# Nanobody design against a DUF3347 domain-containing protein

The target is a DUF3347 domain-containing protein from Flavobacteriaceae.

Target sequence: MKYKFFIPVFFVMLAFTACKNDTKNNTPETVEVDSADDITQNATKERSAKKEKVSFNDSKMEMVYRHYINLKDALVSTNTENASVAASELITAFNNAEAADTALKAAQNIVAANDIEEQRAAFVVVTTETENLLKDNVVSGTIYKQYCPMAFNNTGASWLSGSSDIMNPYFGDKMLRCGRIEAKIE

Starting nanobody, numbered sequentially along the chain: EVQLVESGGGLVQAGGSLRLSCAASGRTFGIVVMGWFRQAPGKERTFVARILWSDGATYYADSVKGRFTISRDNAKNTVYLQMNSLKPEDTAIYYCAARQLVSSGIIKDYWGQGTQVTVSS

The two are predicted to dock like this:
């Protein structure tokens, strides 16, 4: 059996300062929890926080969105291989949508990266370029622009999500809930 | 169907220099990164350096930073590893590697046959 391997150097440990205790969550009022205390309402509120379907005026934008979200989710899960695969699919979607060279290069750099932290660094540019493509093309639903101030040594970074729930792609499980909704794209 | 051919290895005195080359041939469209790994006798293969095809960004293992430089020749699909201030612990087989995006969702990795670098004290 041919042994095909690329030995990635995985053990770059980044020291994390805390993102967890700065949380005055201006966590969105989009989850209504301020009235009745009925148990049934609590279950309904949890379900209403689920992602909503987002539609676009152009199928090319829908493909960009779909592959972007798959990439984000792979980074939330700290899954380097799934992030590379999703980025490769996003390159195709970016080409079809005639995205800028900056978008294509950033997605290519995610495919080329050896580890998750390099992928997360390039994802910042992918997010910016995806926002630029999608912002005037949403027909229904909401895309949430979310932000973590602690990413990249407290420089901060954003991402897009179809859910109001905070699932941080820059930290994954280390600080999964670090972030807030900063804007909505509708 | 990408072939990687290394050259430039050999025997050198400590403190000396060598320049390795790796030529990529075949269906090279879609290569996103090329780089170098090394394997010392009885050890695992370890990362040395890589260069991204999109923007030319370079990355190095800590053990070689400041001594080794990776570069590329866009016209020849060739990468180079300039190795300066060589130490006996740099003795290893040096392998060229490439990652190719073949099509949406399909990524392939390629390895050369390796070139021996021996640094005598």
């Amino acid at each position: 059996m041919k042994y095909k391997f690329f030995i990635p150097v995985f053990f770059v440990m980044l020291a994390f300062t805390a993102c967890k205790n700065d949380t005055k969550n201006n966590t969105p009022e989009t989850v209504e929890v301020d009235s009745a205390d009925d148990i049934t309402q609590n279950a309904t509120k949890e379900r209403s926080a689920k992602k909503e379907k987002v539609s676009f005026n152009d199928s090319k934008m829908e493909m960009v969105y779909r592959h972007y979200i798959n990439l984000k989710d792979a980074l939330v899960s700290t899954n380097t291989e799934n992030a590379s695969v999703a980025a490769s699919e996003l390159i195709t979607a970016f080409n079809n949508a005639e995205a800028a060279d900056t978008a294509l290069k950033a997605a290519q750099n995610i495919v080329a990266a050896n580890d998750i932290e390099e992928q997360r660094a390039a994802f910042v540019v992918v997010t910016t370029e995806t926002e630029n493509l999608l912002k005037d093309n949403v027909v229904s639903g909401t895309i949430y622009k979310q932000y973590c101030p602690m990413a990249f040594n407290n420089t901060g970074a954003s991402w897009l999500s179809g859910s109001s729930d905070i699932m941080n792609p820059y930290f994954g499980d280390k600080m999964l809930r670090c972030g807030r909704i900063e804007a909505k794209i509708e | 169907e990408v072939q990687l051919v290394e050259s430039g290895g050999g025997l050198v005195q400590a403190g000396g220099s060598l320049r390795l080359s790796c030529a990529a041939s075949g269906r090279t469209f879609g290569i996103v990164v090329m780089g170098w790994f090394r394997q010392a006798p009885g050890k695992e293969r370890t990362f040395v350096a890589r260069i991204l095809w999109s923007d030319g960004a370079t990355y190095y293992a800590d053990s070689v930073k400041g001594r080794f430089t990776i570069s590329r020749d866009n016209a020849k699909n060739t990468v180079y590893l300039q190795m300066n201030s060589l130490k006996p612990e740099d003795t290893a087989i040096y392998y060229c590697a490439a990652r190719q995006l073949v099509s949406s969702g399909i990524i392939k990795d390629y390895w050369g046959q390796g070139t021996q670098v021996t640094v005598s004290s």

All structures and binding outcomes here are computed predictions, not experimental measurements.

## Step 1: R50Q, S54N and R99I

Together, R50Q, S54N and R99I bring a large predicted loss. In the starting binder, R50 in CDR2 forms a salt bridge with target E118 and rests against N114. Its neighbor S54 hydrogen-bonds to target N109, while R99 in CDR3 lies against target V111. Neutral glutamine cannot keep the salt bridge, but the variant has no reliable pose, and the damage cannot be assigned to one change.

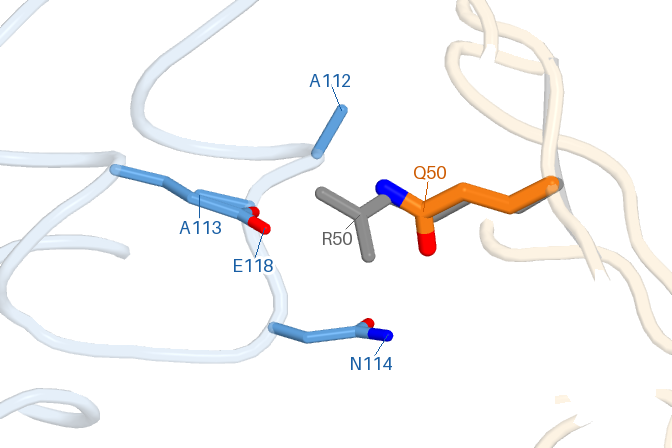
R50Q laid onto the earlier pose near target A112, A113, N114 and E118, with the old side chain gray, the new one orange and target residues blue. The close-ups each come from a single predicted structure, whose polar contacts are dashed; only those that persist from model to model count as bonds in the text.

## Step 2: G105K

G105K ranks lower than the starting design. The backbone of this CDR3 glycine hydrogen-bonds to target S88; the lysine instead lies against E89, and binder S104 takes over the bond. The pose shifts, with binder S54 switching from target N109 to Q108 and D55 meeting target K105. Binder V32 leaves target A112 and R50 leaves N114, losses that may outweigh the new contacts.

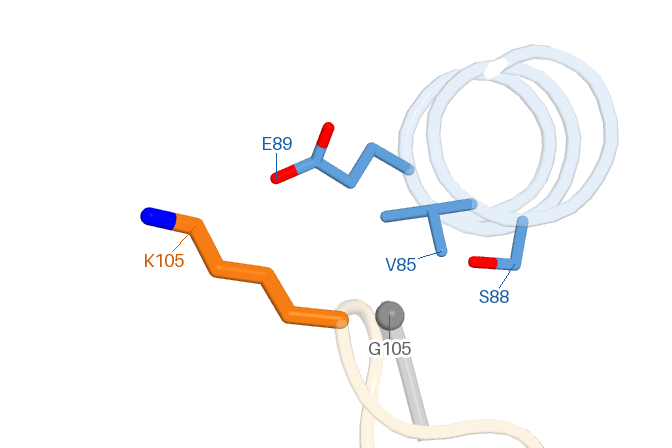
G105K beside target V85, S88 and E89.

## Step 3: R50S, I107V and K108P

R50S, I107V and K108P rank far lower, with no dependable pose. Serine gives up the charge that pairs binder R50 with target E118, and valine shortens the CDR3 side chain touching target S84 and V111. Binder K108 has no steady partner, though proline could constrain its loop. Any of these might contribute.

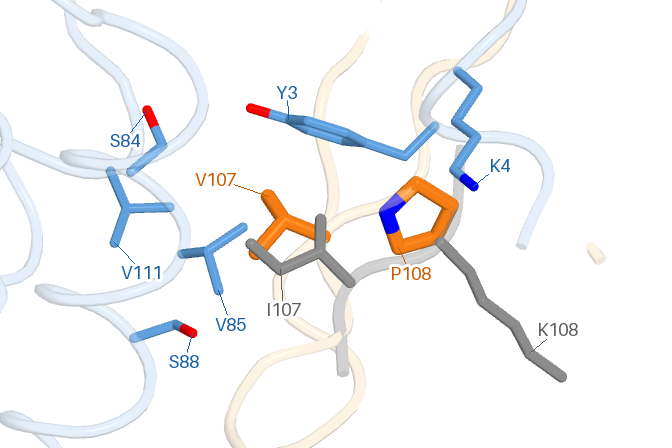
I107V and K108P near target K4, S84, V85, S88 and V111.

## Step 4: Y59R, G105K and D109L

A large predicted loss follows Y59R, G105K and D109L. Binder Y59 in CDR2 only grazes target E118, and D109 in CDR3 only grazes K4. Arginine might seem a natural partner for E118, but no trustworthy pose emerges to support that. The drop exceeds that of G105K alone, suggesting that one or both accompanying changes add harm.

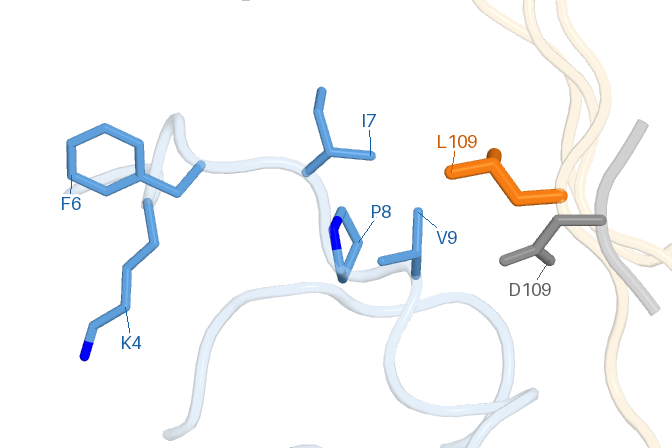
D109L near target K4, F6, I7, P8 and V9.

## Step 5: Y59L, G105I and I107P

The combination Y59L, G105I and I107P ranks far lower and cannot be placed confidently. Binder Y59 gives up its ring and hydroxyl, while the CDR3 positions facing target S88, S84 and V111 both become more constrained. A β-branched residue and a proline so close together could distort the loop, though neither is tested alone.

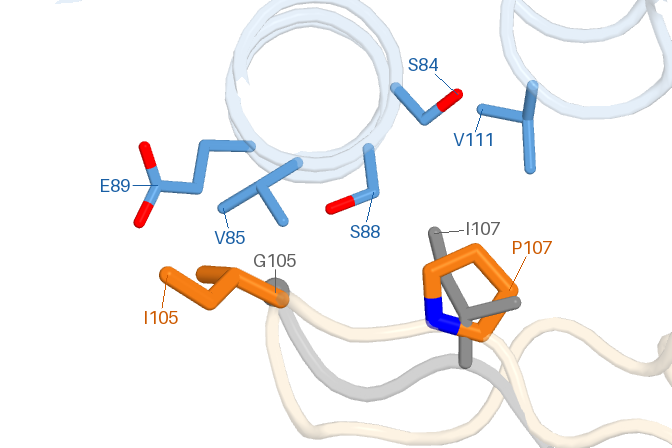
G105I and I107P laid onto the earlier pose near target S84, V85, S88, E89 and V111.

## Step 6: D109T

D109T alone produces a large predicted loss, leaving the pose uncertain. The binder's aspartate makes only glancing contact with target K4, so the contacts do not explain the result. Its charge or shape may help organize CDR3.

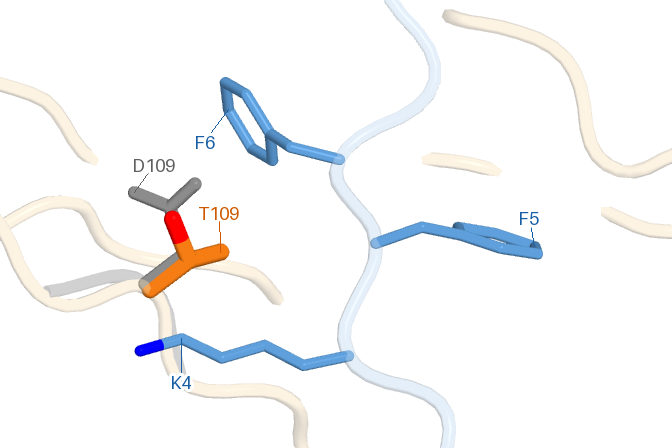
D109T laid onto the earlier pose near target K4, F5 and F6.

## Step 7: A57L, G105R and I106T

With A57L, G105R and I106T, the binder ranks far lower and has no convincing pose. A57 in CDR2 has no steady partner, whereas binder G105 bonds to target S88 and I106 brushes it. Added bulk or a more polar CDR3 could be responsible, but the effects cannot be separated.

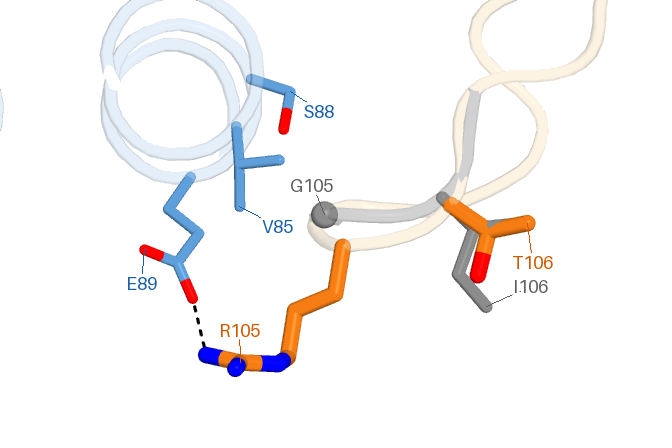
G105R and I106T near target V85, S88 and E89.

## Step 8: K108H

K108H leaves the ranking essentially unchanged. Neither lysine nor histidine at this CDR3 position holds a steady contact with the target, which suggests that a full positive charge is unnecessary here. The change is not kept, and the starting sequence remains the working design.

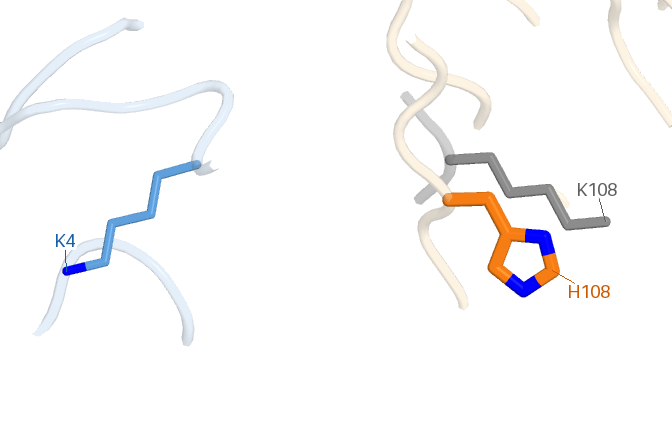
K108H near target K4.

## Step 9: V32I

V32I gives a predicted gain and becomes the working design. In CDR1, valine sits against target A112; isoleucine, one carbon larger and still β-branched, reaches V111, a plausible hydrophobic match.

The pose adjusts as well. Binder R50 moves from target N114 to A112, S54 trades N109 for Q108, D55 meets target K105, and I107 leaves V111. The benefit may come from this whole reseating.

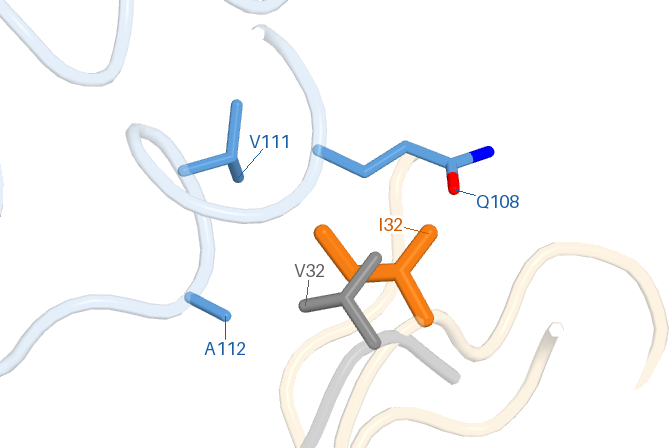
V32I beside target Q108, V111 and A112.

## Step 10: S54E, R99Y and S104G

S54E, R99Y and S104G rank far below the working design, without a reliable pose. Binder S54 hydrogen-bonds to target Q108, and S104 touches T92. Binder R99 both lies against target V111 and bonds to its backbone, a double role suited to arginine's long stem and polar tip. Tyrosine may struggle to copy that, although the charge added at 54 or flexibility at 104 could also matter.

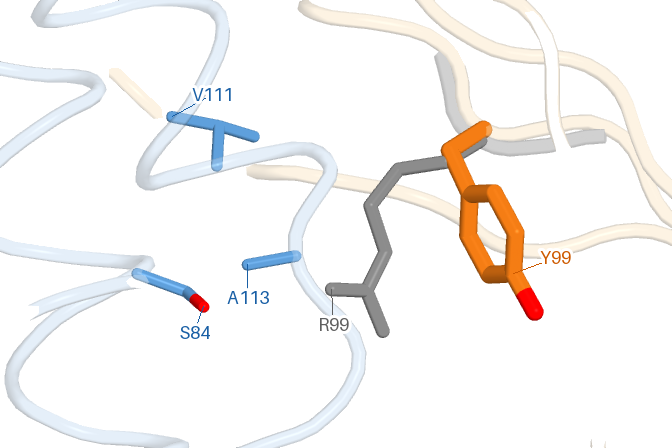
R99Y laid onto the earlier pose near target S84, V111 and A113.

## Step 11: I32L, D55Y and Y59R

The predicted loss from I32L, D55Y and Y59R is large. Leucine keeps the contact with target V111 and adds Q108. In CDR2, tyrosine replaces the salt bridge from D55 to target K105 with hydrogen bonds to that residue's backbone and to N109, while still touching K105. Arginine exchanges the bond from Y59 to target N109 for a salt bridge with E118.

Meanwhile the pose shifts, pulling framework F47 off target N114 and binder R50 off A112. Attractive new contacts apparently fail to repay what is lost.

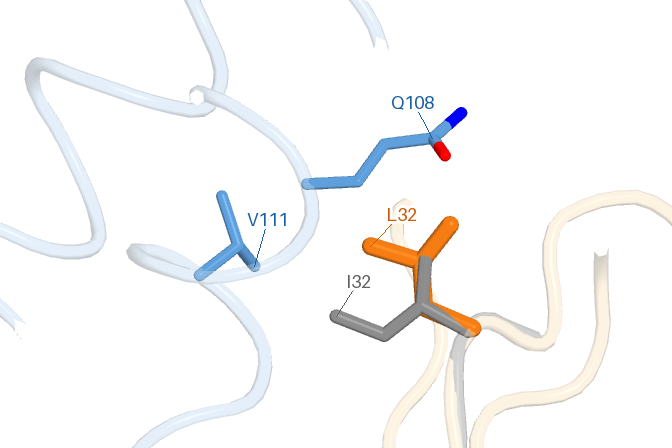
I32L beside target Q108 and V111, with the old binder laid onto the new pose.

## Step 12: V33T, L101I and G105K

V33T, L101I and G105K together rank higher, and all are carried into the working design. Threonine in CDR1, similar in shape to valine, keeps the contact with target A112. In CDR3, position 101 moves from target S88 and I91 to hydrophobic V111. The new lysine lies against target E89, an opposite charge, though no salt bridge is modelled. Binder S104 leaves target T92, touches E89 and takes over the backbone hydrogen bond to S88.

No single change can take the credit. G105K ranks lower on its own in step 2, so its effect may depend on the surrounding residues.

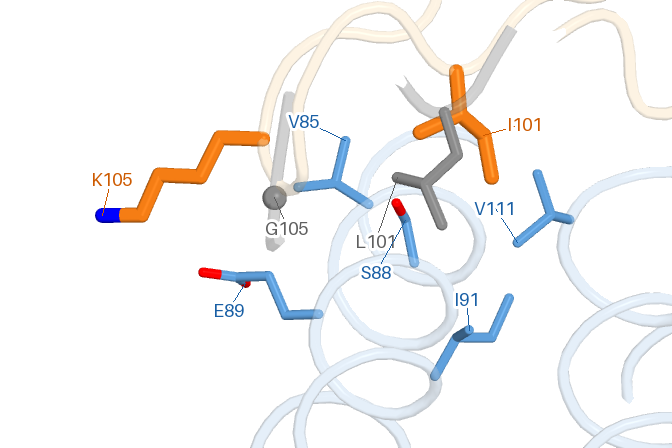
L101I and G105K beside target V85, S88, E89, I91 and V111.

## Step 13: I32G, R99K and S104P

I32G, R99K and S104P cause a large predicted loss, and the pose becomes unreliable. Glycine removes the side chain touching target Q108 and V111. Lysine retains the charge of binder R99 but lacks the broad guanidinium group suited to bonding the backbones of target V111 and A113. Proline restricts the binder backbone where it bonds to target S88. Each is a plausible cause.

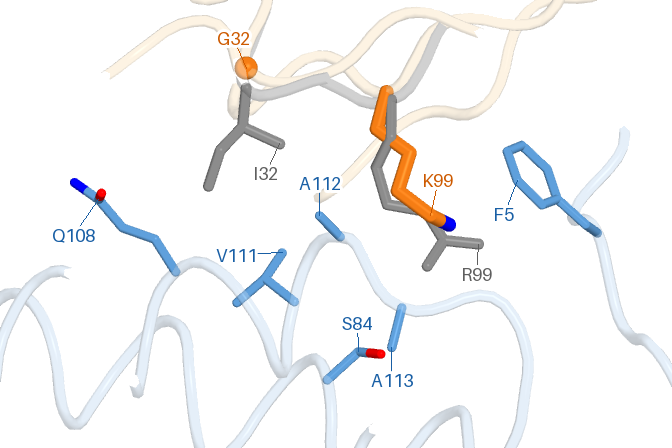
R99K and I32G laid onto the earlier pose near target S84, Q108, V111, A112 and A113.

## Step 14: R50Y, R99M and D109V

R50Y, R99M and D109V rank far lower, with no credible pose. Binder R50 pairs with target E118, bonds to the A112 backbone and rests on A112 and A113. Tyrosine cannot form that salt bridge, and methionine cannot donate the hydrogen bonds that binder R99 makes. Binder D109 has no steady contact here, but step 6 suggests that replacing it could also hurt.

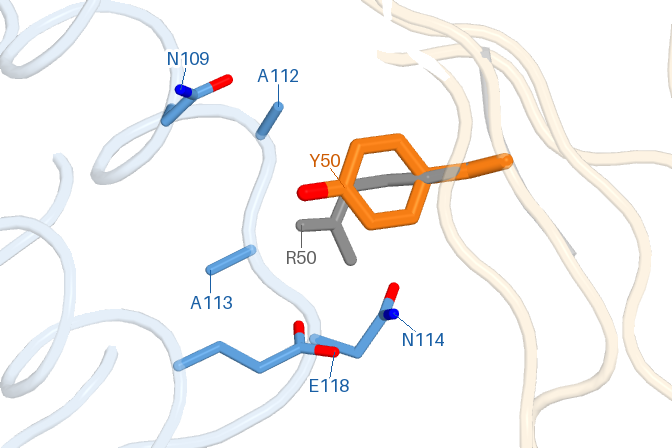
R50Y laid onto the earlier pose near target N109, A112, A113, N114 and E118.

## Step 15: S103P

By itself, S103P is a large predicted loss and leaves the binder's placement in doubt. This CDR3 serine scarcely meets target S88, so lost contact is an unlikely explanation. Proline may instead bend the loop that positions binder S104 and K105.

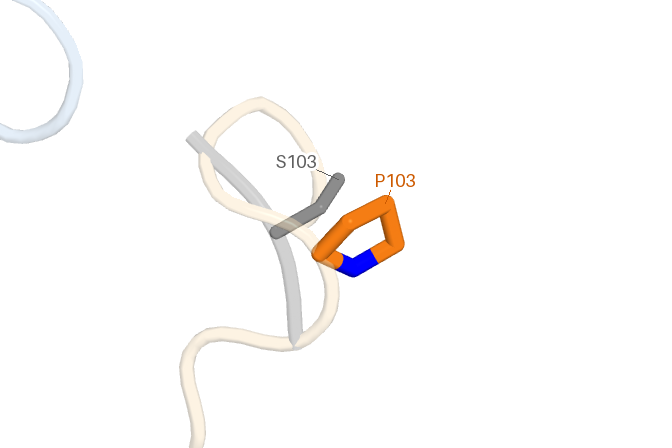
S103P laid onto the earlier pose, with no target residue close enough to be drawn.

## Step 16: L52Q

L52Q ranks far lower. The CDR2 leucine packs against target Q108, whereas glutamine hydrogen-bonds to N109. As the pose shifts, binder Y59 loses its own bond to N109, I32 leaves Q108 and gains A112, and I107 regains V111. Trading a nonpolar support for a polar group appears to unsettle the fit.

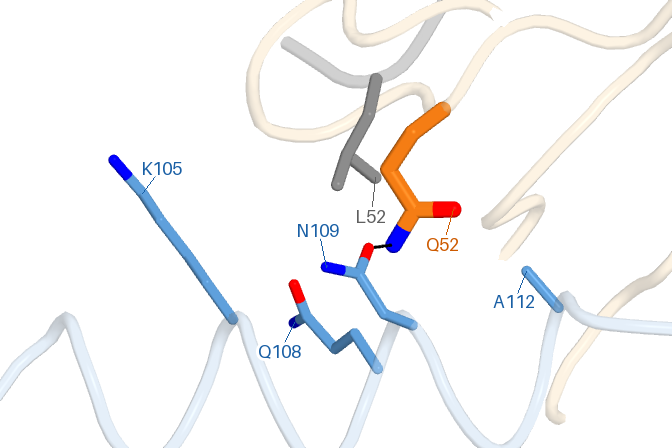
L52Q beside target K105, Q108, N109 and A112.

## What the predictions favor for this target

The best design comes from step 12 and carries V32I, V33T, L101I and G105K. It ranks higher than the start, with moderate confidence in its predicted interface.

Final sequence: EVQLVESGGGLVQAGGSLRLSCAASGRTFGIITMGWFRQAPGKERTFVARILWSDGATYYADSVKGRFTISRDNAKNTVYLQMNSLKPEDTAIYYCAARQIVSSKIIKDYWGQGTQVTVSS

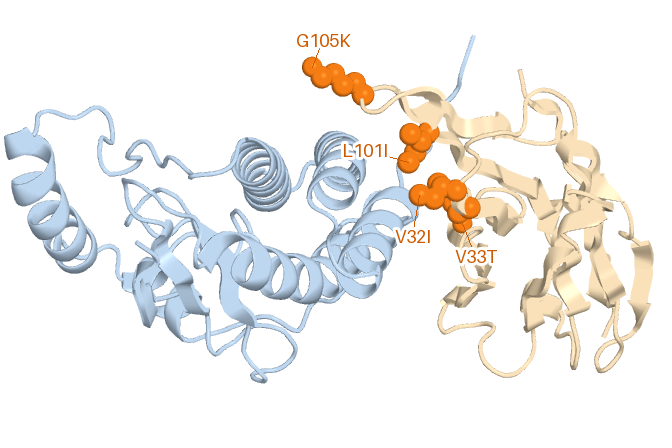
The final complex, with the target pale blue, the binder pale orange and side chains that differ from the start shown as orange spheres.

The predictions favor branched hydrophobic side chains around target Q108 and V111, supplied by binder I32, L52 and I101, with valine-sized T33 against A112. Arginines at binder 50 and 99 bond to the target backbone from V111 to A113, and R50 also pairs with E118. Every variant replacing either ranks far lower, though always alongside other changes.

Polar binder residues complete this patch: S54 bonds to target Q108, Y59 bonds to N109, and D55 meets target K105. Along the helix spanning target S84 to E89, the favored CDR3 offers a backbone hydrogen bond from S104, hydrophobic packing from I107 and, in this context, lysine at 105.

The clearest changes to avoid are L52Q, S103P and D109T, each a large predicted loss alone. Other CDR3 prolines are suspect but appear only in combinations. Overall, the predictions favor modest adjustments in packing that preserve the arginines and the shape of CDR3.